The target is human ferredoxin-fold anticodon-binding domain-containing protein 1 (FDXACB1).

Target sequence: LYPPCYVHDVSFWIDQKKGFDELEFHTVARAVSQDTIISIQFLSRFQHPKTQQVSLCYRLTYQTCDKALTQQQVASMQSQFRKEIQQHLYVIPR

Starting antibody Fv, numbered sequentially along each chain: VH: QVQLVQSGAEVKKPGATVKISCKVSGYTFTDYYMHWVQQAPGKGLEWMGRVDPEDGETKYDPKFQGRVTITADTSTDTAYMELSSLRSEDTAVYYCARDYYGDISYWRYFDYWGQGTLVTVSS VL: DIVMTQSPDSLAVSLGERATINCKSSQSVLYSSDNKNYLAWYQQKPGQPPKLLIYWASTRESGVPDRFSGSGSGTDFTLTISSLQAEDVAVYYCQQYYSTLTFGQGTKLEQL

All structures and outcomes described here are computed predictions that have not been verified by measurement.

The first candidate changes light-chain Tyr98, which rests against target Leu23, to Trp. Neither this variant nor the template, the best design so far, is predicted to be the better binder, so the mutation is set aside. Trp also rests on Leu23, and its larger ring apparently adds little.

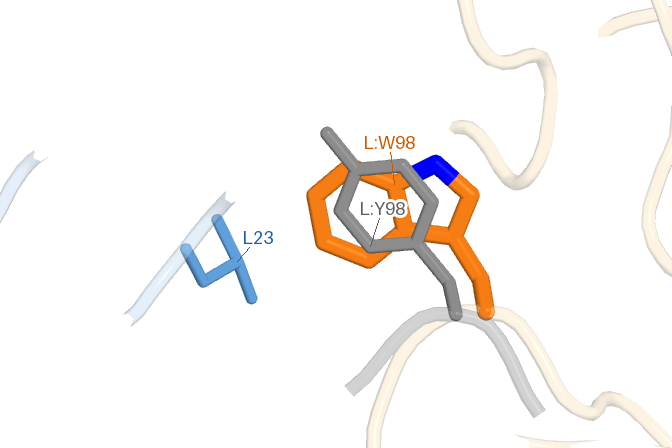
Light-chain Tyr98 to Trp beside target Leu23, with the old side chain gray, the new one orange and the target blue. Each close-up shows one of several predicted models, with close polar atoms joined by dashes; the text goes by what most predictions agree on, which may be fewer bonds.

The second candidate combines heavy-chain Gly102 to Pro with light-chain Ser33 to Pro and Trp56 to Tyr. Of the old residues, only Ser33 steadily touches the target, at Phe42. The set far outperforms the template in the model and replaces it. Pro33 contacts target Leu56 as well as Phe42, while Pro102 and Tyr56 make no lasting contact. Heavy-chain Ile104 reaches target Val54, and hydrogen bonds form from heavy-chain Trp107 to target Asp21 and from light-chain Tyr31 to the target Phe20 backbone, although heavy-chain Arg108 loses one to target Gln16. The prolines may stiffen their loops and improve nonpolar packing, but no mutation can be credited alone.

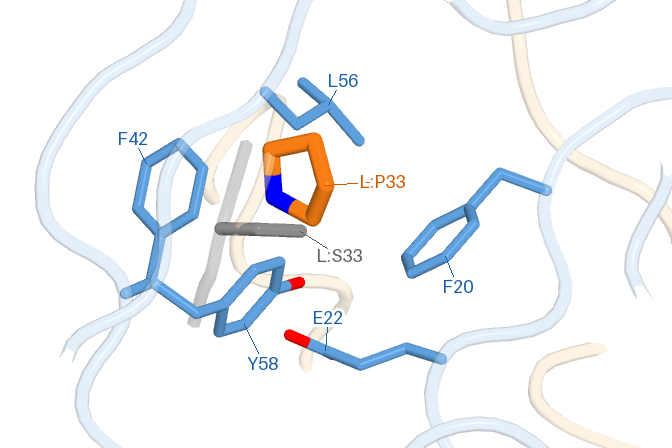
Light-chain Ser33 to Pro, with target Phe20, Glu22, Phe42, Leu56 and Tyr58.

Next come heavy-chain Ile104 to Met and light-chain Ser32 to Glu. Ile104 lies against target Ile14, Arg45 and Val54 and pairs backbones with Phe20; Ser32 hydrogen-bonds to target Glu22 and touches Phe42. With both mutations in place, predicted engagement is far worse, and the template stays. Met104 keeps the backbone bond but loses Val54, Glu32 sits close to the like-charged Glu22, and the salt bridge from heavy-chain Asp103 to target Arg45 disappears. Charge repulsion and a poorer fit of the flexible Met may both contribute.

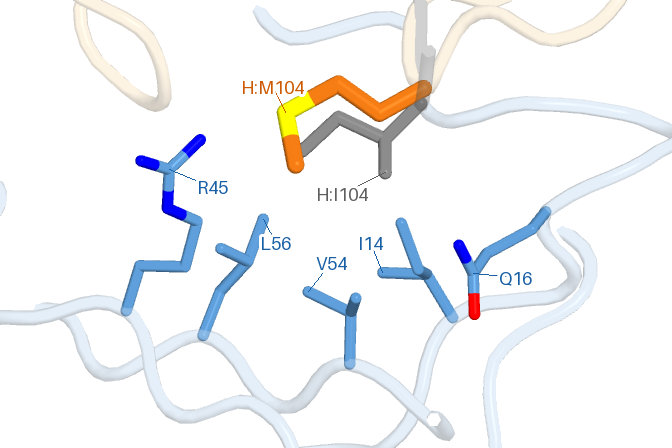
Heavy-chain Ile104 to Met, with target Ile14, Gln16, Arg45, Val54 and Leu56.

The fourth candidate carries heavy-chain Pro102 to Gly with light-chain Tyr31 to Trp and Leu101 to Pro. Only Tyr31 has steady contacts, bonding to the target Phe20 backbone and leaning on Glu22. Modeling suggests a large loss of affinity, and the set is discarded. Trp31 touches both target residues but bonds to Glu22 instead, and Gly102 grazes target Gln16. Heavy-chain Tyr106 loses its backbone bond to target Phe20 and its contact with Tyr90, and the bridge to target Arg45 breaks. A bulkier ring or a more flexible CDR-H3 could explain this disruption.

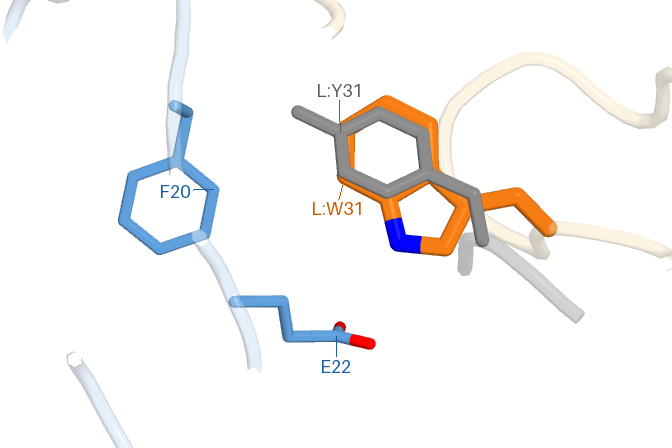
Light-chain Tyr31 to Trp, with target Phe20 and Glu22.

The fifth candidate pairs light-chain Thr59 to Tyr with light-chain Leu101 to Pro; neither old residue consistently touches the target. On this prediction, the pair would make binding stronger, and it enters the template. The new residues also lack steady contacts, which leaves the gain unexplained. Pro101 now seems an unlikely sole cause of the preceding loss.

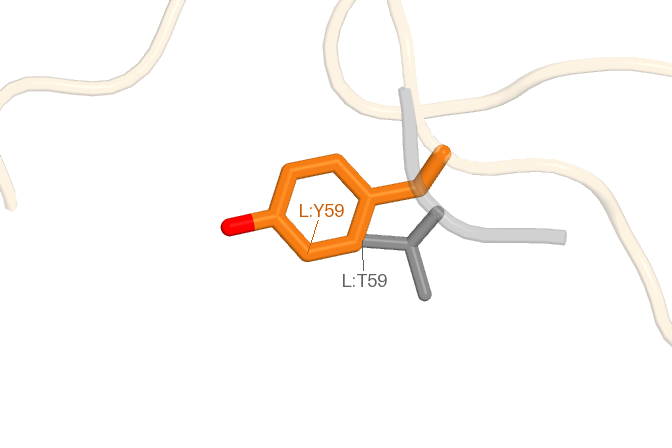
Light-chain Thr59 to Tyr, with no target residue close enough to draw.

The sixth candidate changes heavy-chain Glu54, which forms a salt bridge with target Lys17, to Asp. The variant is expected to keep about the same affinity and is not adopted. The bridge persists, probably because the flexible lysine accommodates a shorter acid.

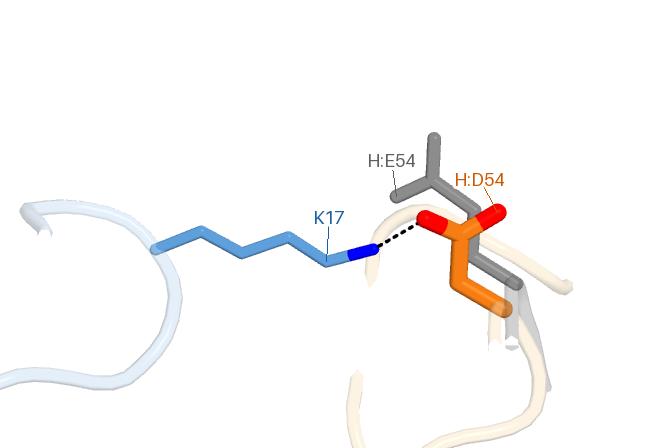
Heavy-chain Glu54 to Asp, with target Lys17.

Heavy-chain Tyr101 to Phe is then combined with light-chain Tyr59 to Thr. Tyr101 lies along target Lys17, whereas Tyr59 has no steady partner. Neither candidate nor template emerges as the better predicted binder, and the template stands. Phe101 only brushes Lys17, Thr59 gains no contact, and heavy-chain Thr30 loses its backbone hydrogen bond to Lys17. The Tyr101 hydroxyl appears dispensable.

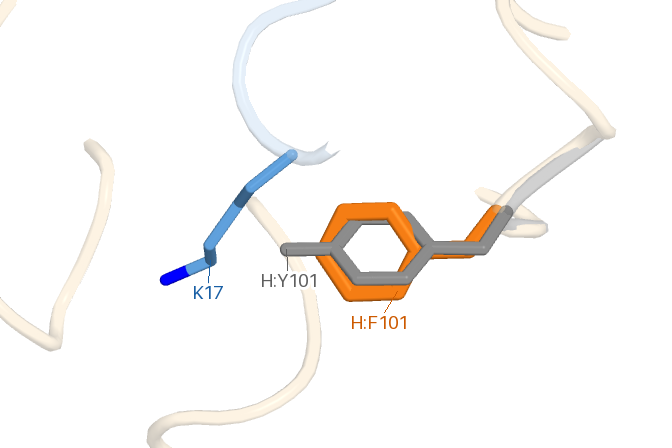
Heavy-chain Tyr101 to Phe, with target Lys17.

The eighth candidate introduces heavy-chain Asp103 to Trp and Tyr106 to Asp, plus light-chain Ser32 to Val. On the target, Asp103 pairs with Arg45, Tyr106 covers Gly19, Phe20, Asp21 and Tyr90, and Ser32 engages Glu22 and Phe42. In computed standing, the set falls far below the template and is dropped. The model cannot place the binder reliably, so no new contacts can be assigned. Removing a salt bridge, an aromatic surface and a hydroxyl together plausibly leaves too little to anchor it.

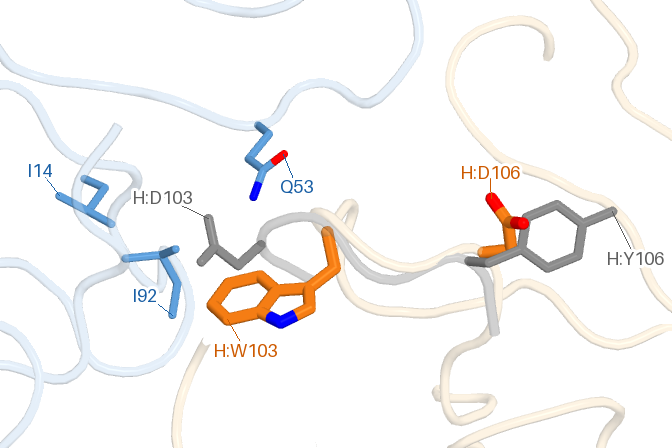
Heavy-chain Tyr106 to Asp and Asp103 to Trp, with the old binder overlaid on the new pose and target Ile14, Gln53 and Ile92 drawn.

The ninth candidate has heavy-chain Thr30 to Asp and light-chain Ser99 to Gly. The Thr30 backbone bonds to target Lys17, and Ser99 touches target Leu23. With these mutations, the target is predicted to be engaged about as well as by the template, which is retained. Asp30 preserves the bond, as suits a backbone interaction, while Gly99 scarcely reaches Leu23, suggesting that this contact matters little.

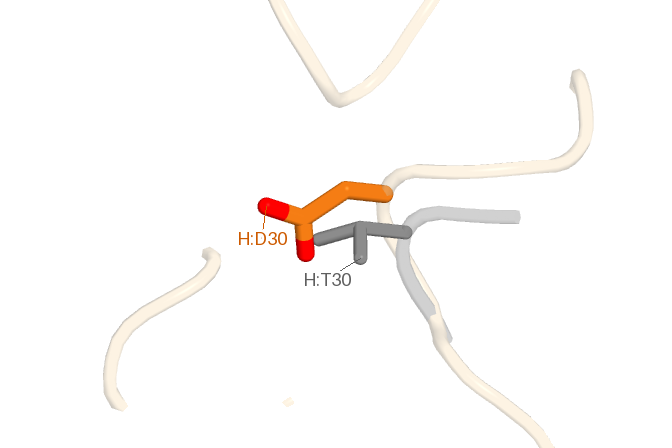
Heavy-chain Thr30 to Asp, with no target residue near enough to show.

The tenth candidate joins heavy-chain Tyr101 to Phe with light-chain Ser99 to Gly and Thr100 to His. Tyr101 and Ser99 contact target Lys17 and Leu23, respectively; Thr100 has no stable contact. Modeling suggests a slight gain in affinity, and this becomes the template. Phe101 stays on Lys17, Gly99 skims Leu23, and His100 finds no steady partner. Light-chain Ile2 now meets Leu23, so a small loop adjustment may help, though no single mutation is shown to be responsible.

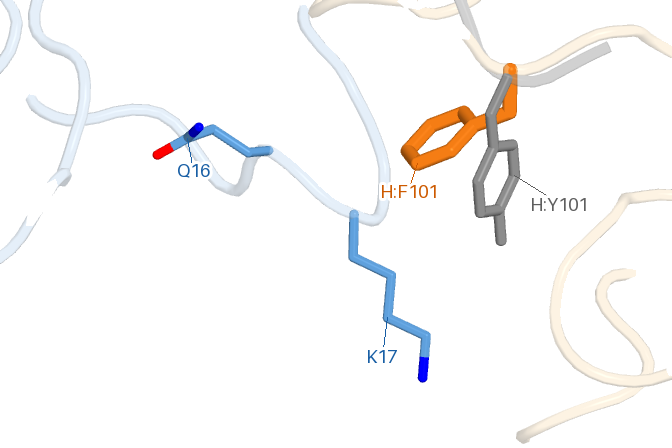
Heavy-chain Tyr101 to Phe, with target Gln16 and Lys17.

The eleventh candidate brings heavy-chain Asp103 to Tyr with light-chain Ser32 to Tyr and Gly99 to Met. On the target, Asp103 bridges to Arg45, Ser32 contacts Glu22 and Phe42, and Gly99 grazes Leu23. On this prediction, binding would be far weaker, so the template is kept. Tyr103 lies against target Gln16, Gln47 and Val54 and hydrogen-bonds to Gln47 and the Gln52 backbone, while Met99 contacts Leu23. However, the salt bridge is gone, Tyr32 keeps its neighbors without bonding to Glu22, and heavy-chain Ile104 leaves target Arg45 and Leu56. The added contacts apparently cannot compensate.

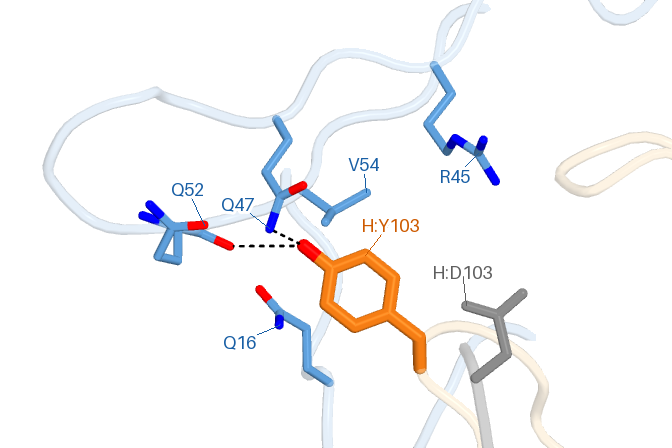
Heavy-chain Asp103 to Tyr, with target Gln16, Arg45, Gln47, Gln52 and Val54.

Light-chain Tyr59, which has no steady target contact, is then changed alone to Thr. The variant roughly keeps its predicted affinity, and the template is unchanged. Thr likewise finds no partner. This suggests that light-chain Pro101 supplies the fifth candidate's gain, although the sequence background now differs.

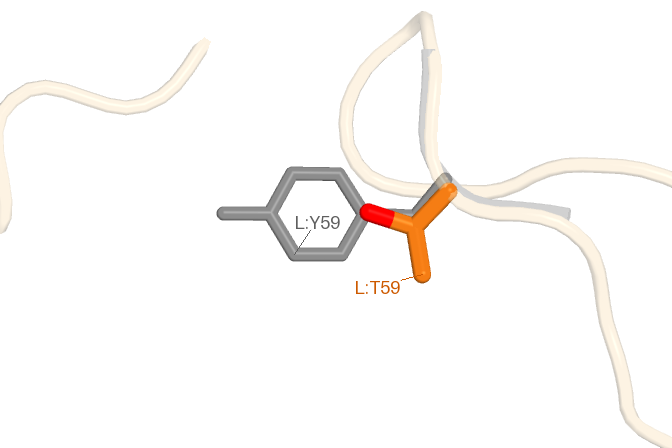
Light-chain Tyr59 to Thr, with no target residue within drawing range.

Another candidate changes light-chain Ser32, which bonds to target Glu22 and touches Phe42, to His. The model favors neither it nor the template, which stays. His32 preserves both backbone and side-chain hydrogen bonds to Glu22, which may explain why it is tolerated. Heavy-chain Tyr33 and light-chain Pro33 gain hydrogen bonds to target Lys17 and Arg45, respectively, while light-chain Ile2 leaves target Leu23.

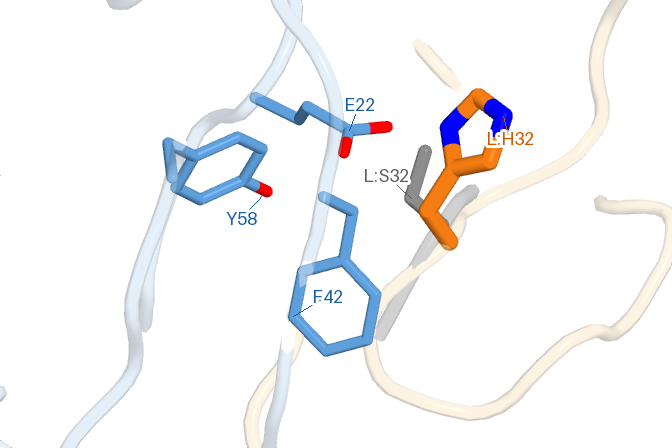
Light-chain Ser32 to His, with target Glu22, Phe42 and Tyr58.

The next candidate combines light-chain Ser32 to His, at the same contact with target Glu22 and Phe42, with light-chain Tyr59 to Thr, outside the interface. The pair roughly matches the template in predicted binding and is not carried forward. His32 again holds Glu22 and Thr59 has no lasting contact, consistent with each mutation's neutral effect alone.

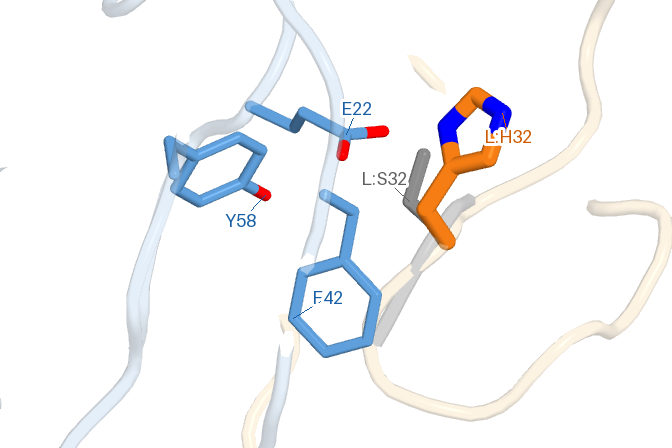
Light-chain Ser32 to His in the double mutant, with target Glu22, Phe42 and Tyr58.

The best design is the tenth candidate, which has a confidently modeled interface and is predicted to bind far better than the start. It carries heavy-chain Tyr101 to Phe and Gly102 to Pro, and light-chain Ser33 to Pro, Trp56 to Tyr, Thr59 to Tyr, Ser99 to Gly, Thr100 to His and Leu101 to Pro.

Final sequence: VH: QVQLVQSGAEVKKPGATVKISCKVSGYTFTDYYMHWVQQAPGKGLEWMGRVDPEDGETKYDPKFQGRVTITADTSTDTAYMELSSLRSEDTAVYYCARDYFPDISYWRYFDYWGQGTLVTVSS VL: DIVMTQSPDSLAVSLGERATINCKSSQSVLYSPDNKNYLAWYQQKPGQPPKLLIYYASYRESGVPDRFSGSGSGTDFTLTISSLQAEDVAVYYCQQYYGHPTFGQGTKLEQL

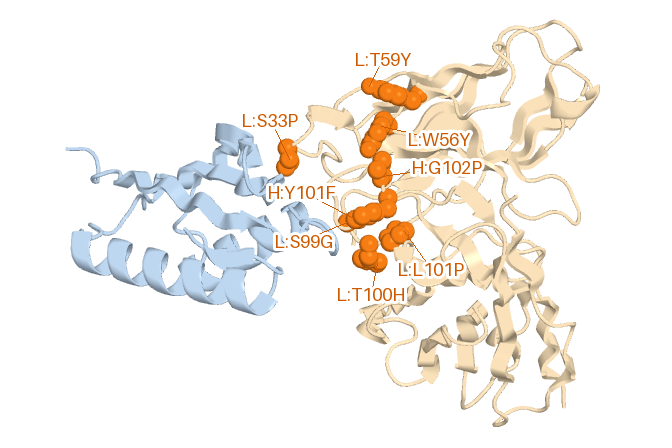
The final complex, with the target pale blue, the binder pale orange and side chains that differ from the start as orange spheres.

The predictions favor acids facing the target's basic residues: heavy-chain Asp52, Asp55 and Glu57 at Lys18 (all left unvaried), Glu or Asp at heavy-chain 54 for Lys17, and heavy-chain Asp103 for Arg45. At the center, they favor branched, nonpolar heavy-chain Ile104 and aromatic Tyr106, both pairing backbones with target Phe20. Heavy-chain 101 accepts Tyr or Phe, and light-chain 98 accepts Tyr or Trp. The preferred light-chain CDR-L1 has Tyr31 bonding to target Phe20, Ser or His at 32 bonding to target Glu22, and Pro33 against target Phe42 and Leu56. Prolines at heavy-chain 102 and light-chain 101 accompany gains without steady target contact. Judging from combined mutations, the predictions disfavor an acid beside target Glu22, a bulky aromatic replacing the partner of target Arg45, and changes that disturb the hydrogen bonds to the target Phe20 backbone.